# A minibinder for a thioredoxin domain-containing protein

The target is a thioredoxin domain-containing protein from a viral metagenome.

Target sequence: MPQPIIEDTISLQAFLDLLKTNQGLIILKFGAEWCGPCKKIEQQVYAGFNQMPMNVQPIIVDVDDSFELYAFLKSKKMVKSIPTLLCYEKGNVSYVPDHVVVGANVDEINTFFQECFNKAKDLLH

Starting binder sequence: NLKPLNPAQRADLINTILAVMALVFGEPPGEETRRMLQGMSDAELRYQFHYQLDRNDEQNAVSEPQWQEPFRQRRRQRAVEEVGLTPEEAQ

A model of the two together, with the target as the first chain:
């Protein structure tokens, strides 16, 4: 079981602070209530998060709530469109993610979660 | 039908819009722009937020290789840190 999913508002500084104490992976999913493709993958994303090991901190970022974080990452080209998932590995204290999946393709999202799972397990050793 | 913004959320959103506008125009917006945003409804502010972000994206569009470069640099940095390669060997 991973850490509880953070769905509350998260500031840019709070995110950067989480990177400093990351024990495995931090995974962000960017979406919005008005985003049809985001709704299409919603259950897949929750299932993927819930299958992660204990050293994974999932975060759901609502772009209409966490304004500063979204604007920063979008302006840095780390989030091009929604939905997007970003993964930050332990030791990465920069805003550049280690793994990215963009869009709502089921197979690409499955691959992203498999890569995250494998890395999280490796980091437990 | 998004939830109403409380005053702290409105301030956060207004400050964020101003920061994005600074990127678009190359200089911080003036006091008059802040007052204009403060007079907007929640719906108008939310529209402005996405509008200014999209405008910044269009103005600063990058090619696929340019977009990938930060990720390649991150991969090189991991190689140096995780497997002991020198920066030259990680190239």
């Amino acid at each position: 079981m991973p850490q509880p999913i953070i769905e509350d508002t998260i500031s840019l500084q709070a995110f950067l602070d989480l990177l400093k104490t990351n024990q495995g992976l931090i995974i962000l999913k960017f979406g919005a209530e008005w985003c049809g493709p985001c709704k299409k993958i919603e259950q897949q994303v929750y299932a993927g998060f819930n299958q992660m090991p204990m050293n994974v901190q999932p975060i759901i970022v609502d772009v209409d709530d966490s304004f500063e974080l979204y604007a920063f990452l979008k302006s840095k080209k780390m989030v091009k469109s929604i939905p997007t998932l970003l993964c930050y590995e332990k030791g990465n204290v920069s805003y550049v993610p280690d793994h990215v999946v963009v869009g709502a393709n089921v197979d690409e999202i499955n691959t992203f979660f498999q890569e995250c799972f494998n890395k999280a397990k490796d980091l437990l050793h | 039908n998004l939830k109403p913004l409380n005053p702290a959320q409105r301030a956060d959103l207004i400050n964020t819009i101003l920061a994005v506008m600074a990127l678009v125009f190359g200089e911080p917006p003036g006091e008059e722009t802040r007052r204009m945003l403060q007079g907007m409804s929640d719906a108008e502010l939310r529209y402005q937020f996405h509008y200014q972000l999209d405008r910044n994206d269009e103005q600063n569009a990058v090619s696929e290789p340019q977009w990938q470069e930060p990720f390649r640099q991150r991969r090189r940095q991991r190689a140096v840190e995780e497997v002991g390669l020198t920066p030259e060997e990680a190239q």

All structures and binding effects described here are computed predictions, not measurements.

## 1. E64D

The first candidate shortens binder E64, in helix 4, to aspartate. The glutamate only grazes target K80. Compared with the starting design, E64D produces much looser predicted binding.

The aspartate has no steady partner. Binder N60 and W67 lose their hydrogen bonds to target K77, and binder D12 leaves target F67. The charge is unchanged, so aspartate's shorter reach or poorer fit to a helix may be responsible. The starting design remains the running best.

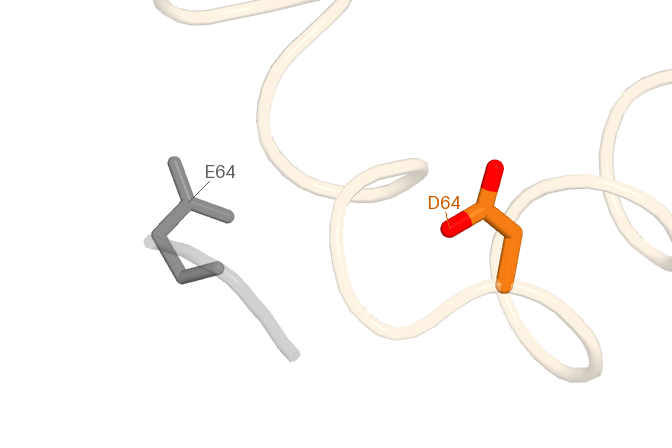
E64D, with the old binder laid onto the new pose, the old side chain gray and the new one orange; target residues, blue in close-ups, are too distant to appear here. Here and below, any dashes link polar atoms that lie close in one sampled model; the text goes by what most predictions agree on, which may be fewer bonds.

## 2. Q9M

Binder Q9, in helix 1, brushes target D65 and F67, and here becomes methionine. Introducing Q9M is predicted to lower affinity sharply.

The methionine rests against target F67, a natural partner for a nonpolar side chain. Yet binder N60 loses its backbone hydrogen bond to target K77, while binder P70 and F71 part from target M78 and P97, respectively. The local gain appears to cost more elsewhere, and the glutamine stays.

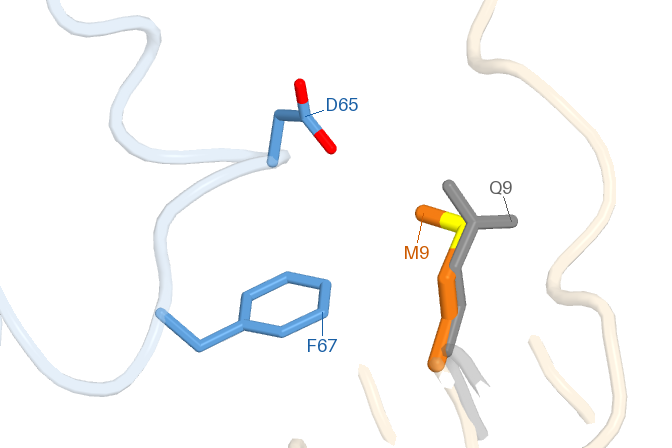
Binder change Q9M beside target D65 and F67.

## 3. E82D

Here E82D is examined, at a helix 4 position where the binder's glutamate lies near the like charge of target E89. Modelled binding is greatly diminished by it.

The aspartate makes no lasting contact. Both hydrogen bonds to target K77 disappear, as does the packing of binder W67 against target K80. Withdrawing from a like charge brings no net benefit, perhaps because the longer glutamate better supports the helix or reaches favorable partners. The change is dropped.

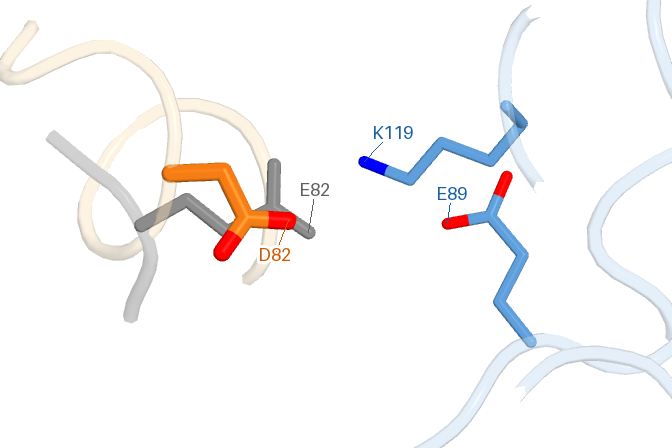
Binder change E82D with target E89 and K119.

## 4. L53N

Binder L53, in helix 3, nestles against target Y70, A71 and K74. This candidate replaces it with asparagine. In the prediction, L53N seems to hurt binding badly.

The model cannot place the binder reliably, so no new contacts can be described. An aromatic ring, a methyl group and a lysine's hydrocarbon stem offer a largely nonpolar surface, which a small polar amide probably covers poorly. The leucine is retained.

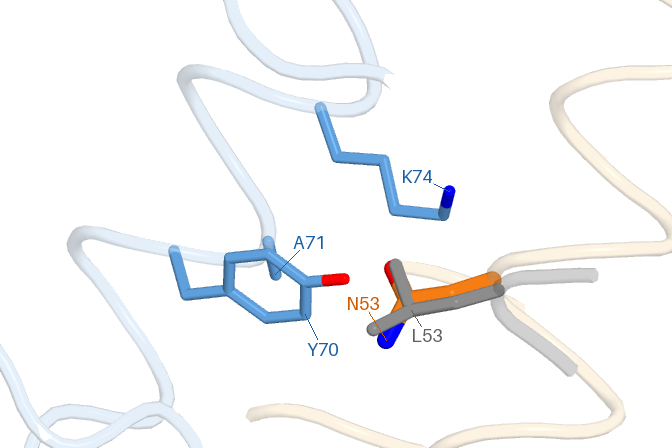
Binder change L53N with target Y70, A71 and K74.

## 5. R78N

Asparagine next replaces binder R78, a helix 4 residue that lies against target D98 and forms a salt bridge with it. The R78N variant is expected to bind far less tightly than the running best.

Short and neutral, the asparagine finds no regular partner. Binder D12 and P70 also lose their packing against target F67 and M78, and binder W67 loses its hydrogen bond to target K77. Arginine's reach and charge likely help moor this helix, and R78 stays.

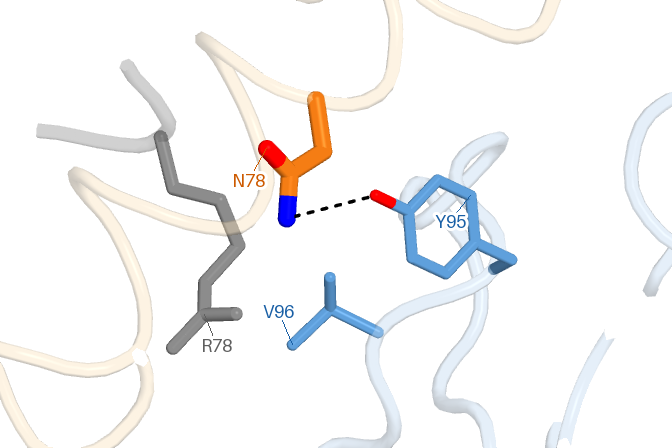
Binder change R78N near target Y95 and V96, with the old binder laid onto the new pose.

## 6. A61I

Binder A61, in the loop between helices 3 and 4, makes glancing contact with target K77. It is changed to isoleucine. Compared with the running best, A61I produces tighter predicted binding.

The isoleucine has no persistent contact with the target, so direct packing does not explain the gain. A bulkier, branched side chain may steady the loop beside binder N60, whose backbone bonds to target K77. A61I is carried forward in the new running best.

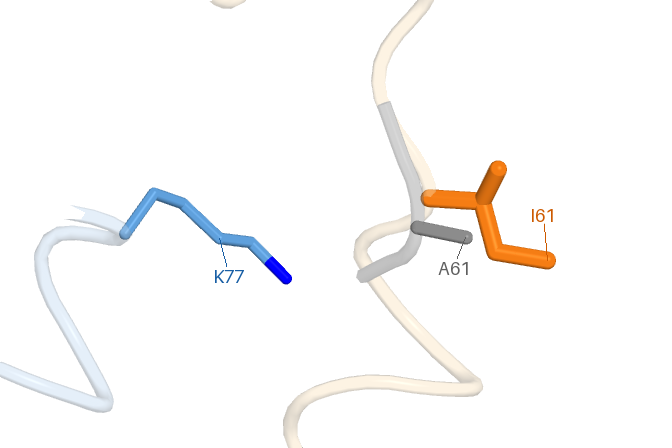
Binder change A61I beside target K77.

## 7. R46Y

Binder R46, in helix 3, hydrogen-bonds to the backbone of target D64, and here becomes tyrosine. Introducing R46Y lowers the computed affinity by a wide margin.

The tyrosine also bonds to that backbone and packs against the same aspartate. However, binder L2 leaves target D64, binder R74 stops packing against target D98, and a salt bridge that the running best makes between binder E82 and target K119 is lost. Keeping the hydrogen bond seems insufficient, possibly because this acidic part of the target prefers a flexible, positive partner. The arginine is kept.

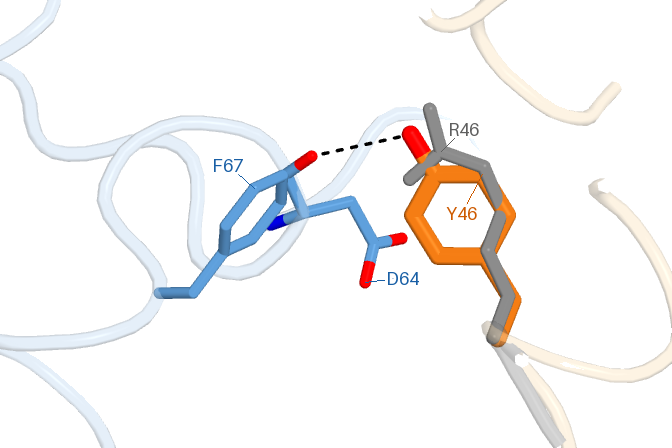
Binder change R46Y with target D64 and F67.

## 8. N60E

Here N60E is examined, at the binder loop residue whose backbone hydrogen-bonds to target K77. Predicted binding is strongly diminished.

The binder shifts, and the glutamate only skims target S75 and K77. Binder W67 loses its bond to target K77 and its packing against target K80, while binder F71 leaves target V96. An acid near a lysine does not guarantee a salt bridge, and asparagine may be needed to shape the loop so that its backbone meets the target. The change is not kept.

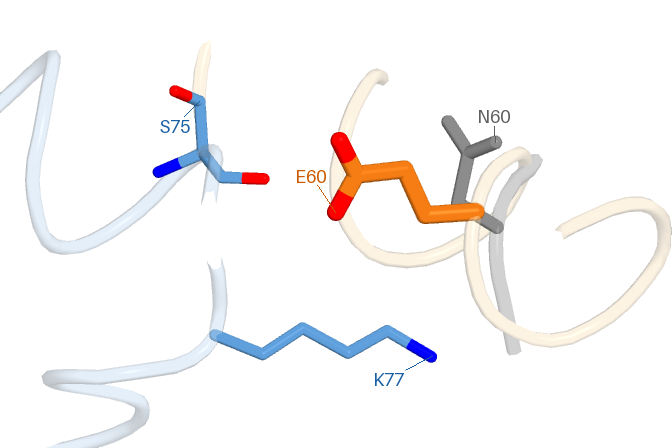
Binder change N60E beside target S75 and K77.

## 9. E82Y

In the running best, binder E82 of helix 4 forms a salt bridge with target K119 while still lying near target E89. This candidate puts tyrosine there. As modelled, E82Y seems to hurt binding severely.

The binder moves to a different pose, in which the tyrosine packs against and hydrogen-bonds to target W34 and D64. Binder L2 and D57 lose their packing against target D64 and K74, and binder N60 loses its bond to target K77. The ring's new contacts apparently cannot repay the lost charge pair and the disturbed pose, so the glutamate stays.

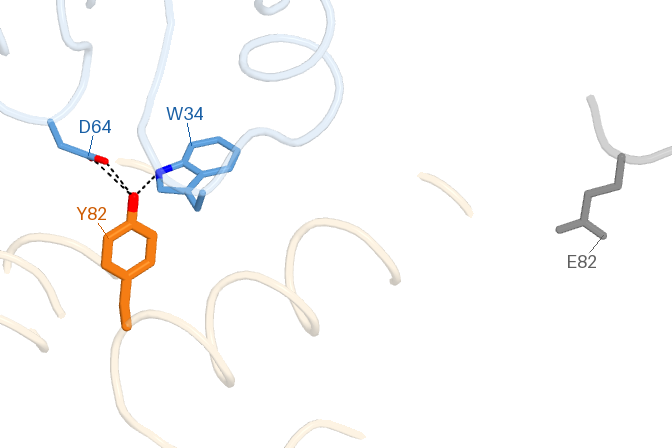
Binder change E82Y with target W34 and D64, the old binder laid onto the new pose.

## 10. P65D

Binder P65, near the start of helix 4, has no stable contact with the target. It becomes aspartate. The model suggests that P65D leaves affinity higher than before.

The aspartate does not engage the target either. Nearby, binder W67 gains packing against target V102, although binder R74 loses its packing against target D98. Aspartate often suits the first turn of a helix, where its charge complements the helix dipole, so the benefit may come from a subtle reseating of helix 4. P65D joins A61I in the running best.

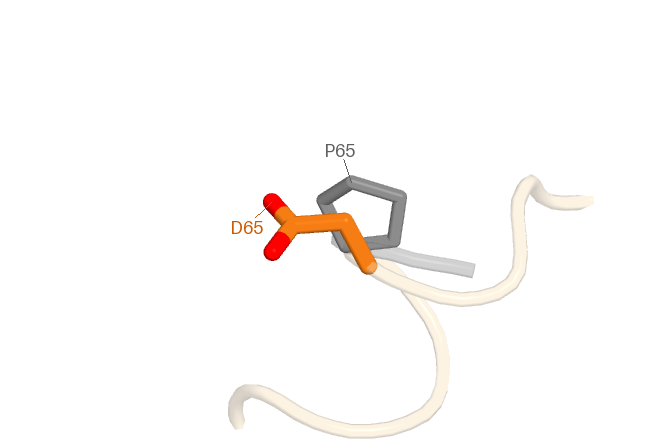
Binder change P65D, with no target residue near enough to be drawn.

## 11. T16V

Binder T16, in helix 1, sits against target F67. Valine replaces its hydroxyl with a methyl group. The T16V variant is expected to bind about as well as the running best.

The valine keeps the contact with target F67 and adds one with target E68, while binder R74 again packs against target D98. The similar branched shapes of threonine and valine probably matter more here than the hydroxyl. With no clear gain, the running best keeps T16.

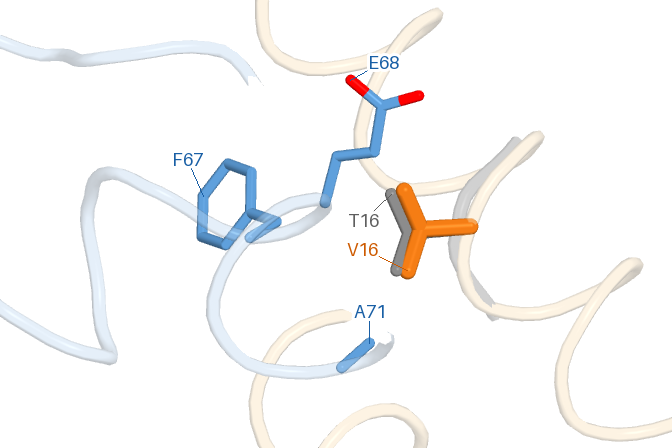
Binder change T16V with target F67, E68 and A71.

## 12. E82Y alongside P65D

E82Y is now made in the binder carrying both A61I and P65D, where the helix 4 glutamate still pairs with target K119. Compared with the running best, it produces much looser modelled binding.

The tyrosine again packs against and hydrogen-bonds to target W34 and D64. Binder F49 gains contact with target A71, and binder D57 gains a backbone hydrogen bond to target K77, but binder N60 and W67 both lose their hold on that lysine. Together with E82D, this suggests that the position needs glutamate's length as well as its charge. The running best is unchanged.

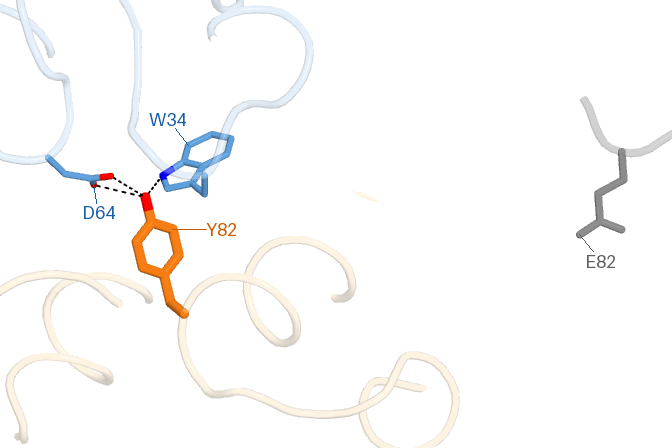
The old binder laid onto the new pose, showing E82Y with target W34 and D64.

## 13. L53W

Tryptophan now replaces binder L53, the helix 3 residue lodged against target Y70, A71 and K74. Introducing L53W greatly lowers the predicted affinity.

The ring touches target A71, K74 and S75, but not Y70. Binder W67 and R74 gain packing against target V100 and D98, yet binder L5 leaves target F67, and target K77 loses both its salt bridge with binder D57 and its hydrogen bond with binder N60. Given the asparagine result, the site appears to select for moderate size as well as nonpolar character. The leucine stays.

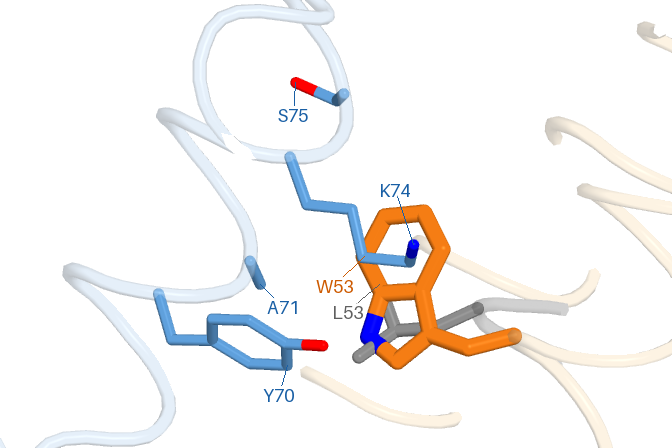
Binder change L53W with target Y70, A71, K74 and S75.

## 14. L5T

Here L5T is examined, in the binder's opening loop, where the leucine leans on target F67. Computed binding is diminished by it.

The threonine makes no steady contact, and binder P70 leaves target V96. Binder K3 gains salt bridges with target D62 and D65, and binder Q9 settles against target F67. These additions seem not to make up for the lost nonpolar packing, perhaps because charge pairs exposed to water are often worth little. The change is dropped.

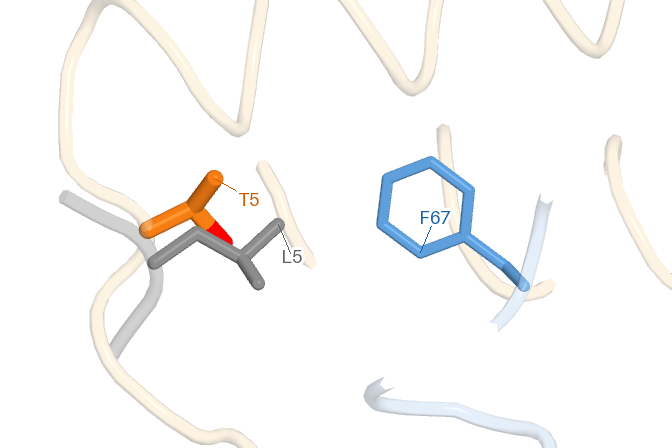
Binder change L5T beside target F67.

## 15. N56S

Binder N56, in helix 3, lightly touches target S75. This candidate shortens it to serine. In the prediction, N56S seems to hurt binding.

The serine has no consistent partner on the target, although binder F49 and R74 gain packing against target A71 and D98. The contacts do not readily explain the decline. The asparagine is retained.

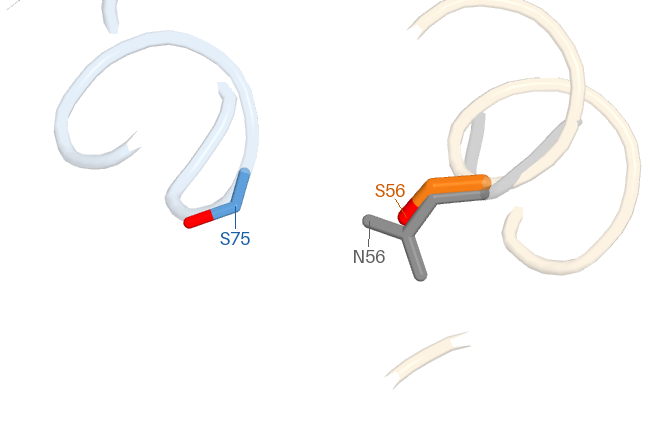
Binder change N56S beside target S75.

## 16. L2H

Binder L2, in the opening loop, rests against target D64, and here becomes histidine. The model suggests that L2H leaves affinity about where it was.

The histidine holds no lasting contact, while binder R78 gains a hydrogen bond to the backbone of target D98. Either a leucine against an aspartate contributes little, or the distant gain offsets its loss. The running best keeps L2.

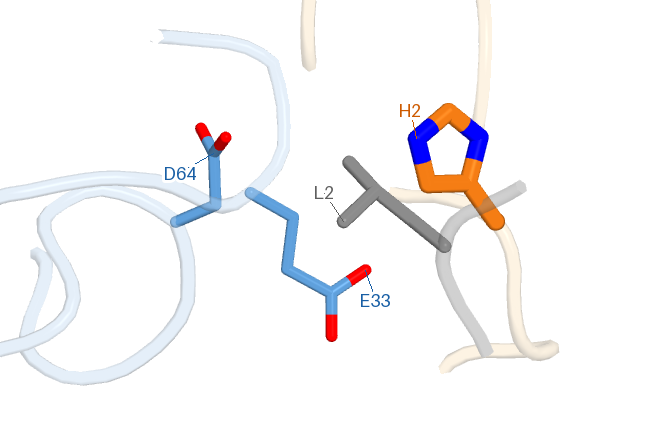
Binder change L2H with target E33 and D64.

## The final design and what the target favors

The best design overall carries A61I and P65D. It is predicted to bind better than the starting design, and its interface is modelled with confidence.

Final binder sequence: NLKPLNPAQRADLINTILAVMALVFGEPPGEETRRMLQGMSDAELRYQFHYQLDRNDEQNIVSEDQWQEPFRQRRRQRAVEEVGLTPEEAQ

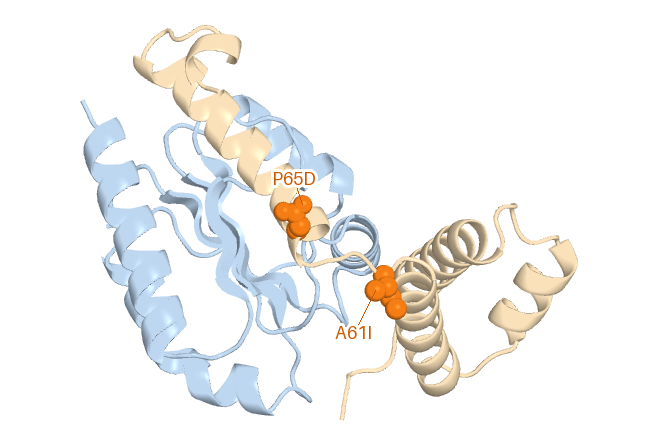
The whole final complex, with the target pale blue, the binder pale orange and the side chains that differ from the start as orange spheres.

The predictions favor covering two largely nonpolar patches. On the target helix, F67 is met by binder L5, L13, T16 and F49, while binder L53 fits against target Y70, A71 and K74. Leucine is preferred to the replacements tried at binder positions 5 and 53, whereas position 16 accepts threonine or valine. The other patch, target M78, V96, P97, V100 and V102, receives the rings of binder W67, P70 and F71, whose roles are inferred from contacts alone.

Around these patches, the predictions favor matched polar groups with enough reach. Binder R46 and H50 engage target D64, and binder D57 pairs with target K74 and K77. Binder R74 and R78 pair with target D98, the latter also with target E89, and binder E82 reaches target K119. Arginine at binder positions 46 and 78 and glutamate at 82 outperform the alternatives tried. The hydrogen bonds from binder N60 and W67 to target K77 look worth preserving, since one or both vanish in many of the poorest candidates.

The predictions disfavor shortening or neutralizing these charged side chains, putting a polar or oversized residue at binder position 53, and gaining a local contact at the expense of the wider interface. Even marginal contacts, such as those of binder Q9, N56 and E64, do not mark a position as free to change. The favored changes, isoleucine at binder position 61 and aspartate at 65, make no steady target contact and probably work by supporting the residues that do.